# Side-chain replacements in a minibinder against an Acinetobacter PglD protein

An aspartate on one of the target's strands offered a negative charge beside a proline-containing loop. The target was a PglD N-terminal domain-containing protein from Acinetobacter, possibly a single domain of it, and the binder was an 80-residue minibinder. All structures and binding effects here were computed, and none was measured.

Target sequence: MLNKPSLLILGAGGYGLAVAEAAELSGQWQEIMFADDRWPATQHVAEYNIVTNIANLNQLQNTQLQAIVAVGNNTLRQQWQQTLRALGIELTSVIHPKTVVSPTADIGLGVSVMAGCVISYKTVINDGVILNIGTLLDHDVVIEEFAHLSVGVKVAGGQTIAAHSFLEVGTCILH

Starting binder: MKEFTADIEGTRFTIYLYDDDSVSYEKYIPEVEYEDRRRRLSGRRLNENLLRFSMWHRSRQVFFEYDKKEGKLEWEVAEN

Computed backbone of the complex, before any changes:
């Protein structure tokens, strides 16, 4: 049995805590910790440690880490994900255990998928995408990189959501 | 480049390991006769010979470890 890595979540705001809960419930990581630019002045959020800020990520010594960026701003999330790649820090996605994901769907790196999401037949989720609570994606949907689909978004089959899009709560994308 | 085939929870994957330690995969999907559908994975080197990486299949992470010295790929679907 392979040892579980630790998870570093970049961004200790409300979404970061929601991602931490999804990660806890999935059971995939031995420890969850944060990076946030309030460090070192703020060193804790809820029950979690904040162990560094973004500028000092290069000083991390732990090779048993996976990381994900959990900030809602699409451009900032992309920038921080690029920083992780440049530093050779392993990117992961975080998928809530109460989701339905087609075996034919593909999910990229740095994606967060929150409770109640459905990702249907042949749908593709590109890097850095946020699928918030209850997002429903029909067949053959393409979500381009760093798009943010908020709570309860519904996307009809065959649709493409452009990179860096922000779809507000309850948005319905029709045929 | 090295190729490995893995059957993971009823889905066939081809895992591609490149000489620069980058990794990608391709998922077999019926009705897709010809298409380059490789997806990049992210990983980390533990030492000169050991590479670890993971992917998500359905709602579960699959952890991989590749031993360059033995030429062996092992994998495990995360529990829960």
């Amino acid at each position: 049995m392979l040892n579980k890595p630790s998870l570093l979540i970049l961004g200790a705001g409300g979404y970061g805590l929601a991602v931490a809960e999804a990660a806890e419930l999935s059971g995939q990581w031995q420890e969850i910790m944060f990076a946030d630019d309030r460090w070192p002045a703020t060193q804790h959020v809820a029950e979690y440690n904040i162990v560094t800020n973004i500028a000092n990520l290069n000083q991390l010594q732990n090779t048993q880490l996976q990381a994900i960026v959990a900030v809602g701003n699409n451009t900032l999330r992309q920038q921080w994900q690029q920083t992780l790649r440049a530093l050779g820090i392993e990117l992961t996605s975080v998928i809530h255990p109460k989701t339905v994901v087609s075996p034919t769907a593909d999910i990229g790196l740095g994606v967060s998928v929150m409770a109640g999401c459905v990702i249907s037949y042949k749908t593709v989720i590109n890097d850095g995408v946020i699928l918030n609570i209850g997002t429903l994606l029909d067949h053959d949907v393409v979500i381009e990189e760093f798009a943010h689909l908020s709570v309860g978004v519904k996307v009809a089959g065959g649709q493409t959501i452009a990179a860096h899009s922000f779809l507000e709560v309850g948005t319905c994308i029709l045929h | 480049m090295k190729e490995f085939t893995a059957d993971i929870e009823g889905t066939r994957f081809t895992i591609y390991l490149y000489d620069d330690d980058s990794v990608s995969y391709e998922k077999y999907i019926p009705e897709v006769e010809y298409e380059d559908r490789r997806r990049r994975l992210s990983g980390r080197r533990l030492n000169e010979n050991l590479l670890r990486f993971s992917m998500w299949h359905r709602s579960r992470q699959v952890f991989f470890e590749y031993d360059k010295k033995e030429g062996k790929l092992e994998w495990e679907v995360a529990e829960n």

That aspartate, target D106, initially formed salt bridges with binder K27 and R37. Binder W56 lay against target Q28, W29 and S93 to I95, while the binder's last two strands met the target's N-terminus. Each step was compared with the reference, meaning the best design up to that point. All replacements were in the binder.

## Step 1: K27->S/S42->D/Q61->N

K27->S/S42->D/Q61->N scored far below the starting design, which remained the reference. K27 had bonded to target P103, A105 and D106, S42 to the backbone of target L91, and Q61 to target Q66 and T92. The variant could not be placed reliably, so its contacts were unknown. Disturbing several polar attachments at once may have been too costly.

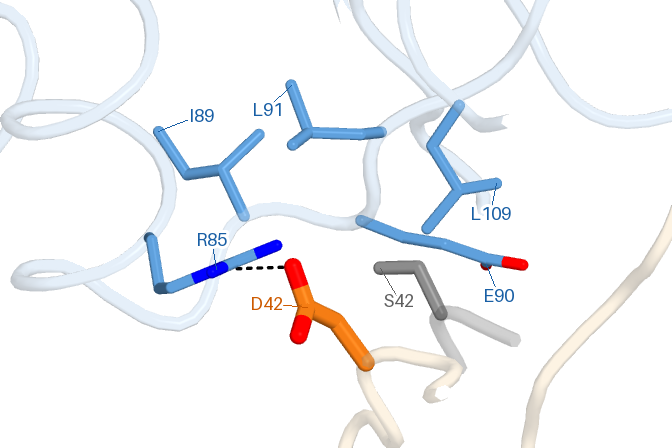
Binder S42->D is shown with the old side chain in gray, the new in orange, and target R85, E90, L91 and L109 in blue. Only one of the repeated predictions is pictured each time, with dashes for its possible hydrogen bonds; the text counts only contacts that most of the models share.

## Step 2: G43->V/R58->G

Predicted affinity rose with G43->V/R58->G, and both loop replacements were carried forward. V43 only grazed target G88, as glycine had grazed target E90. G58 gave up the arginine's contact with target P103. Elsewhere, binder R39 gained a salt bridge to target D127 and contact with G108, while binder K27 and R37 lost their bridges to target D106. The benefit may therefore have been indirect.

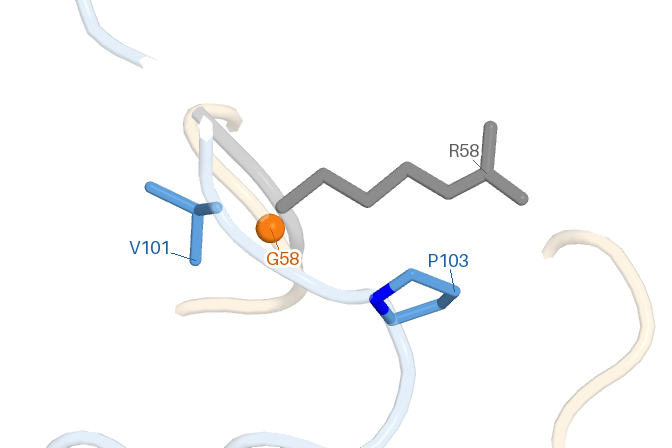
Binder R58->G is shown beside target V101 and P103.

## Step 3: F63->W/G71->N

F63->W/G71->N was predicted to bind more weakly and was dropped. On strand 7, the larger ring kept target P5 but exchanged target L2 for Q66, and binder W56 lost its hydrogen bond to target T92. Position 71 had no lasting contact in either form. These changes did not reveal which replacement was responsible.

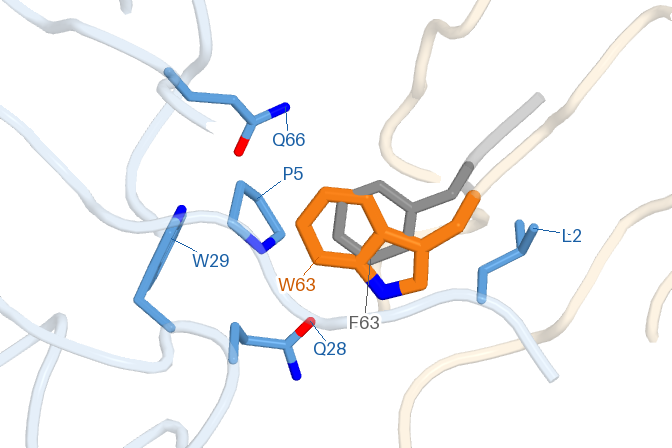
Binder F63->W is shown among target L2, P5, Q28, W29 and Q66.

## Step 4: L41->E/R60->Y/E76->W

With L41->E/R60->Y/E76->W, predicted affinity fell sharply, and the reference stood. Loop position 41 lost its faint contact with target R85 and L109, and position 60 still only brushed target Q28. On strand 8, W76 rested against target N3 instead of M1. The new aromatic rings apparently found little extra surface to bury.

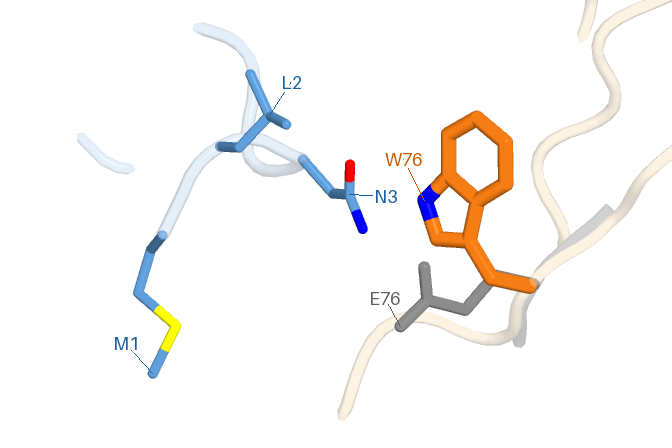
Binder E76->W is shown with target M1, L2 and N3.

## Step 5: R37->Y/L46->V/Q61->R

R37->Y/L46->V/Q61->R was predicted to be strongly deleterious and was not kept. R61 preserved hydrogen bonds to target Q66 and T92, but merely leaned on target Q28 and W29, where glutamine had bonded to Q28. The shorter V46 lost target T63, and Y37 found no stable partner. Glutamine's amide, which both donates and accepts hydrogen bonds, may suit this polar patch better than arginine's donor-only side chain.

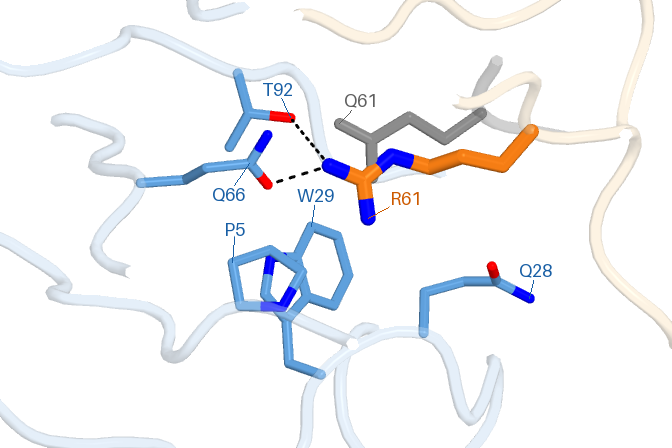
Binder Q61->R is shown among target Q28, W29, Q66 and T92.

## Step 6: V43->T/F53->H

V43->T/F53->H scored far below the reference and was discarded. T43 lost a marginal contact with target G88, while H53, on strand 6, skimmed target E90 as phenylalanine had. Neighbouring binder S42 stopped resting against target L91. Both replacements added polarity, but their own sparse contacts did not explain so large a drop.

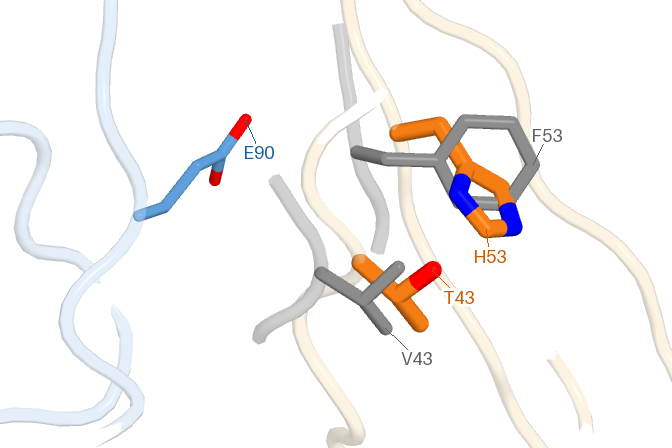
Binder V43->T and F53->H are shown with target E90.

## Step 7: E76->V/N80->T

E76->V/N80->T lowered predicted affinity, leaving the reference unchanged. Valine lay against target L2, whereas glutamate had reached target M1. The binder's terminal residue stayed at the fringe of target S26. A hydrophobic side chain near the target's hydrophobic N-terminal residues brought no evident advantage in this pairing.

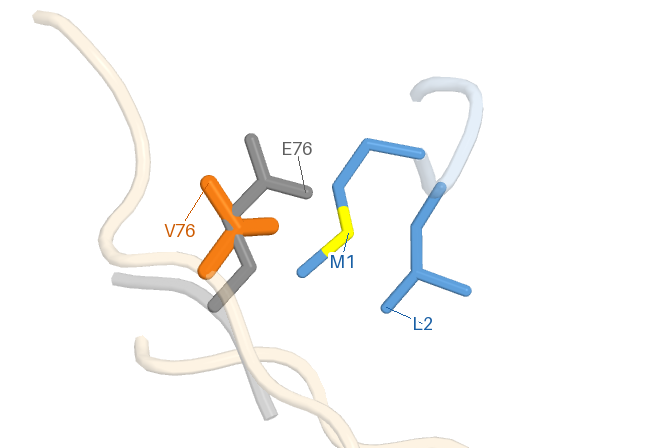
Binder E76->V is shown beside target M1 and L2.

## Step 8: L46->N/E76->N

The L46->N/E76->N variant was predicted to bind more weakly and was set aside. On strand 5, leucine's packing against target T63 dwindled to a glancing contact. N76, like valine before it, met target L2 instead of M1. Every replacement tried at binder position 76 had lost target M1, suggesting that glutamate fitted there, although none was tested alone.

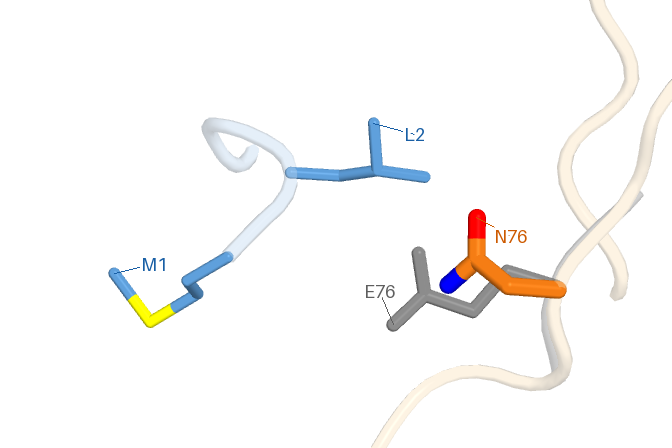
Binder E76->N is shown beside target M1 and L2.

## Step 9: V32->L/R39->H

V32->L/R39->H caused a steep fall in predicted affinity, so the reference stayed. From its loop, R39 had bridged target D106 and D127, bonded to N126 and lain against G108. Histidine reached only target D106, and position 32 remained peripheral. Being shorter and mostly uncharged, histidine probably could not span the two carboxylates.

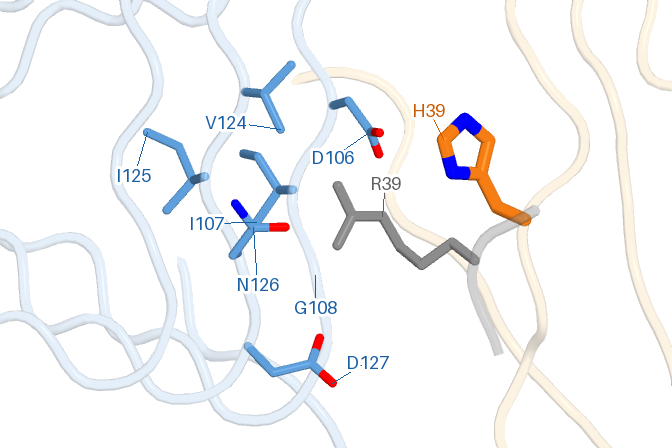
Binder R39->H is shown among target D106, G108, N126 and D127.

## Step 10: S42->Y/W56->Y/N80->S

S42->Y/W56->Y/N80->S was predicted to bind much more weakly and was rejected. Y42 gained target R85 and L109 but lost serine's hydrogen bond to the backbone of target L91. On strand 6, Y56 kept target S93 and I95 while losing Q28, W29 and T92. Position 80 changed little. Tyrosine's broader contact at 42 did not rescue the combination, and the cost could not be assigned to one site.

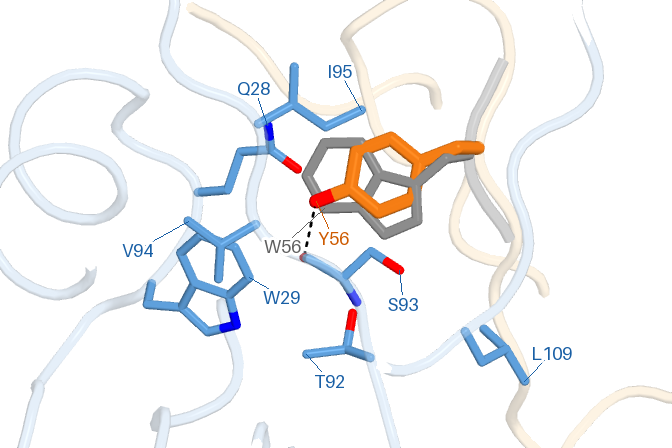
Binder W56->Y is shown among target Q28, W29, T92, S93 and I95.

## Step 11: K27->R/S54->T/E65->D

The chemically conservative K27->R/S54->T/E65->D scored far below the reference and was not retained. R27 added a salt bridge to target D106, and D65 still touched target L2. T54 kept its side-chain bonds to target Q66 and E90, but its backbone bond to E90 disappeared, as did the bond from binder W56 to target T92. Threonine's extra methyl group may have shifted strand 6.

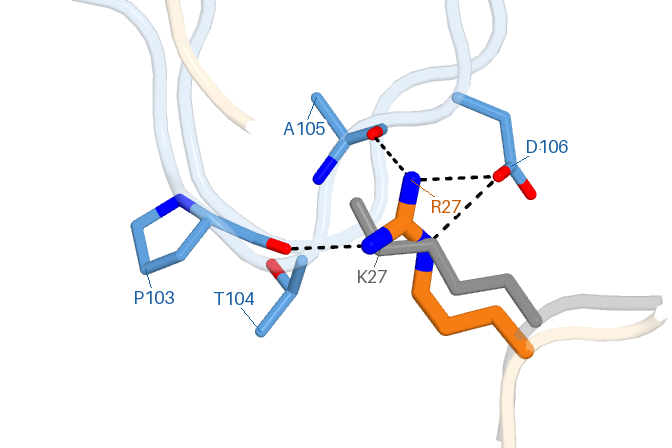
Binder K27->R is shown beside target P103, T104, A105 and D106.

## Step 12: F64->R/E65->Q

F64->R/E65->Q was predicted to be highly deleterious, and the reference held. On strand 7, E65 had rested against target L2, which F64 scarcely reached. No dependable binding geometry emerged for the variant. Exchanging an aromatic residue for a charged one may have unsettled the binder's own fold, but contacts could not confirm this.

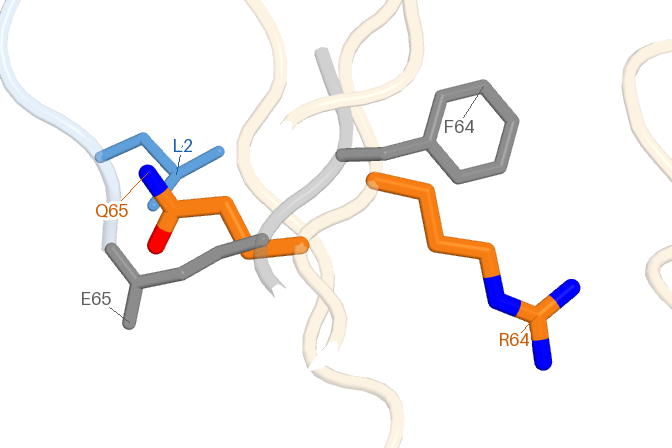
Binder F64->R/E65->Q is shown near target L2, with the variant laid onto the earlier design's pose.

## Step 13: Y34->V/D36->H/W56->A

Y34->V/D36->H/W56->A was predicted to bind more tightly and became the reference. Two previously idle positions on strand 4 joined the interface. V34 settled against target Y121 and K122, while H36 bonded to the backbone of target T104 and touched D106 and K122. Removing a negative charge near target D106 plausibly let this strand approach. A56 traded tryptophan's broad contacts for target I107, so the large ring was dispensable in this combination.

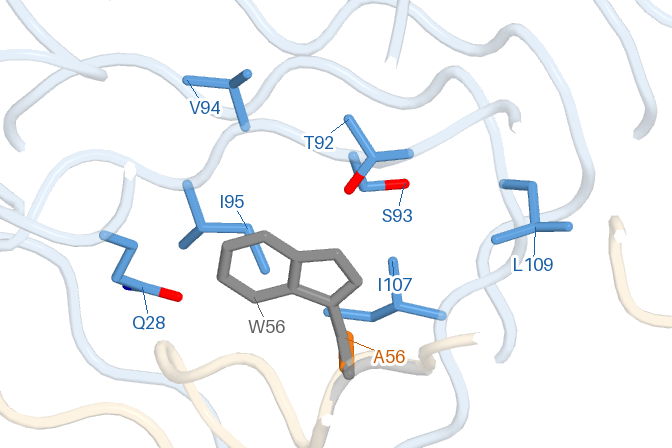
Binder W56->A is shown among target Q28, T92, S93, I95 and I107.

## Step 14: V32->Y/S59->T/F63->W

V32->Y/S59->T/F63->W scored above the reference and took its place. Y32 covered target P103 and T104, where valine had made only light contact. T59, also in a loop, met target I95 and bonded through its backbone to target Q28. W63 kept target P5 and added K4. This added packing apparently outweighed hydrogen bonds lost by binder Y25 and K27. F63->W had also appeared in the lower-scoring step 3, so either its context mattered or its companions decided the outcomes.

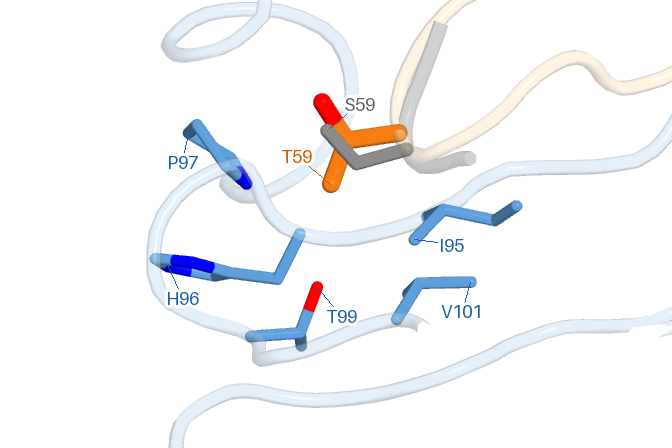
Binder S59->T is shown among target I95, H96, P97, T99 and V101.

## Step 15: R39->G/R44->K/A78->Y

After R39->G/R44->K/A78->Y, predicted affinity fell, and the variant was dropped. Glycine erased the arginine's network around target D106 and D127. On strand 5, K44 still bonded to the target backbone but lost the salt bridge to target E90, and binder S54 lost its bonds to that glutamate too. Y78 gained target L2 and K4, which seemingly could not offset the missing charge pairs.

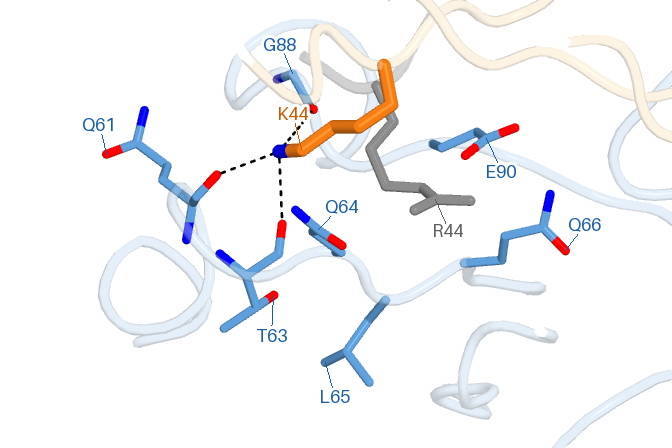
Binder R44->K is shown among target Q61, T63, L65, G88 and E90.

## The resulting design and what the target wanted

The best design came from step 14 and scored far above the start. It carried V32->Y/Y34->V/D36->H/G43->V/W56->A/R58->G/S59->T/F63->W, and its interface was modelled with confidence.

Final binder: MKEFTADIEGTRFTIYLYDDDSVSYEKYIPEYEVEHRRRRLSVRRLNENLLRFSMAHGTRQVWFEYDKKEGKLEWEVAEN

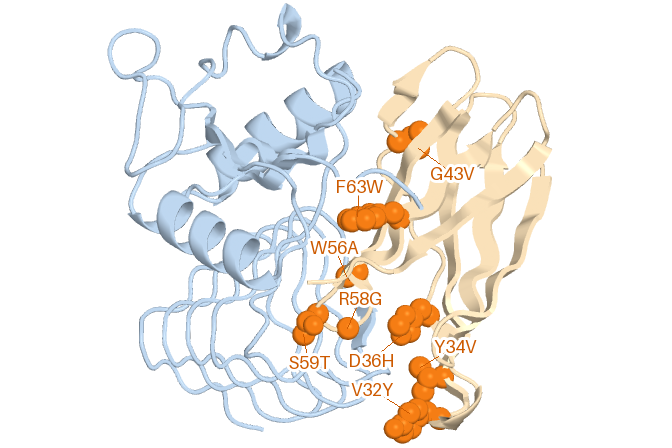
The whole final complex is shown with the target in pale blue, the binder in pale orange, and side chains that differ from the start as orange spheres.

Because replacements always came in groups, preferences at single positions remained inferences. The predictions favored long, positive side chains at the target's acidic sites: binder R39 between target D106 and D127, and binder R44 at target E90. They also favored compact, neutral hydrogen-bonding residues: binder S42 at the target L91 backbone, S54 at target Q66 and E90, and Q61 at target Q28, Q66 and T92.

Around these, the predictions favored aromatic rings against prolines, with binder Y32 on target P103 and phenylalanine or tryptophan at 63 on target P5. Binder V34 and H36 suited the surface around target T104 and Y121, accompanied by a small residue at binder position 56. Further packing came from binder L46, T59 and E76, against target T63, I95 and M1 respectively.

The predictions argued against shortening binder R39, R44 or L46, altering S42, S54, Q61 or E76, and making V43, F53 or F64 polar. Added bulk tended to be favored where it turned a glancing contact into packing and left the arginine salt bridges at 39 and 44 intact.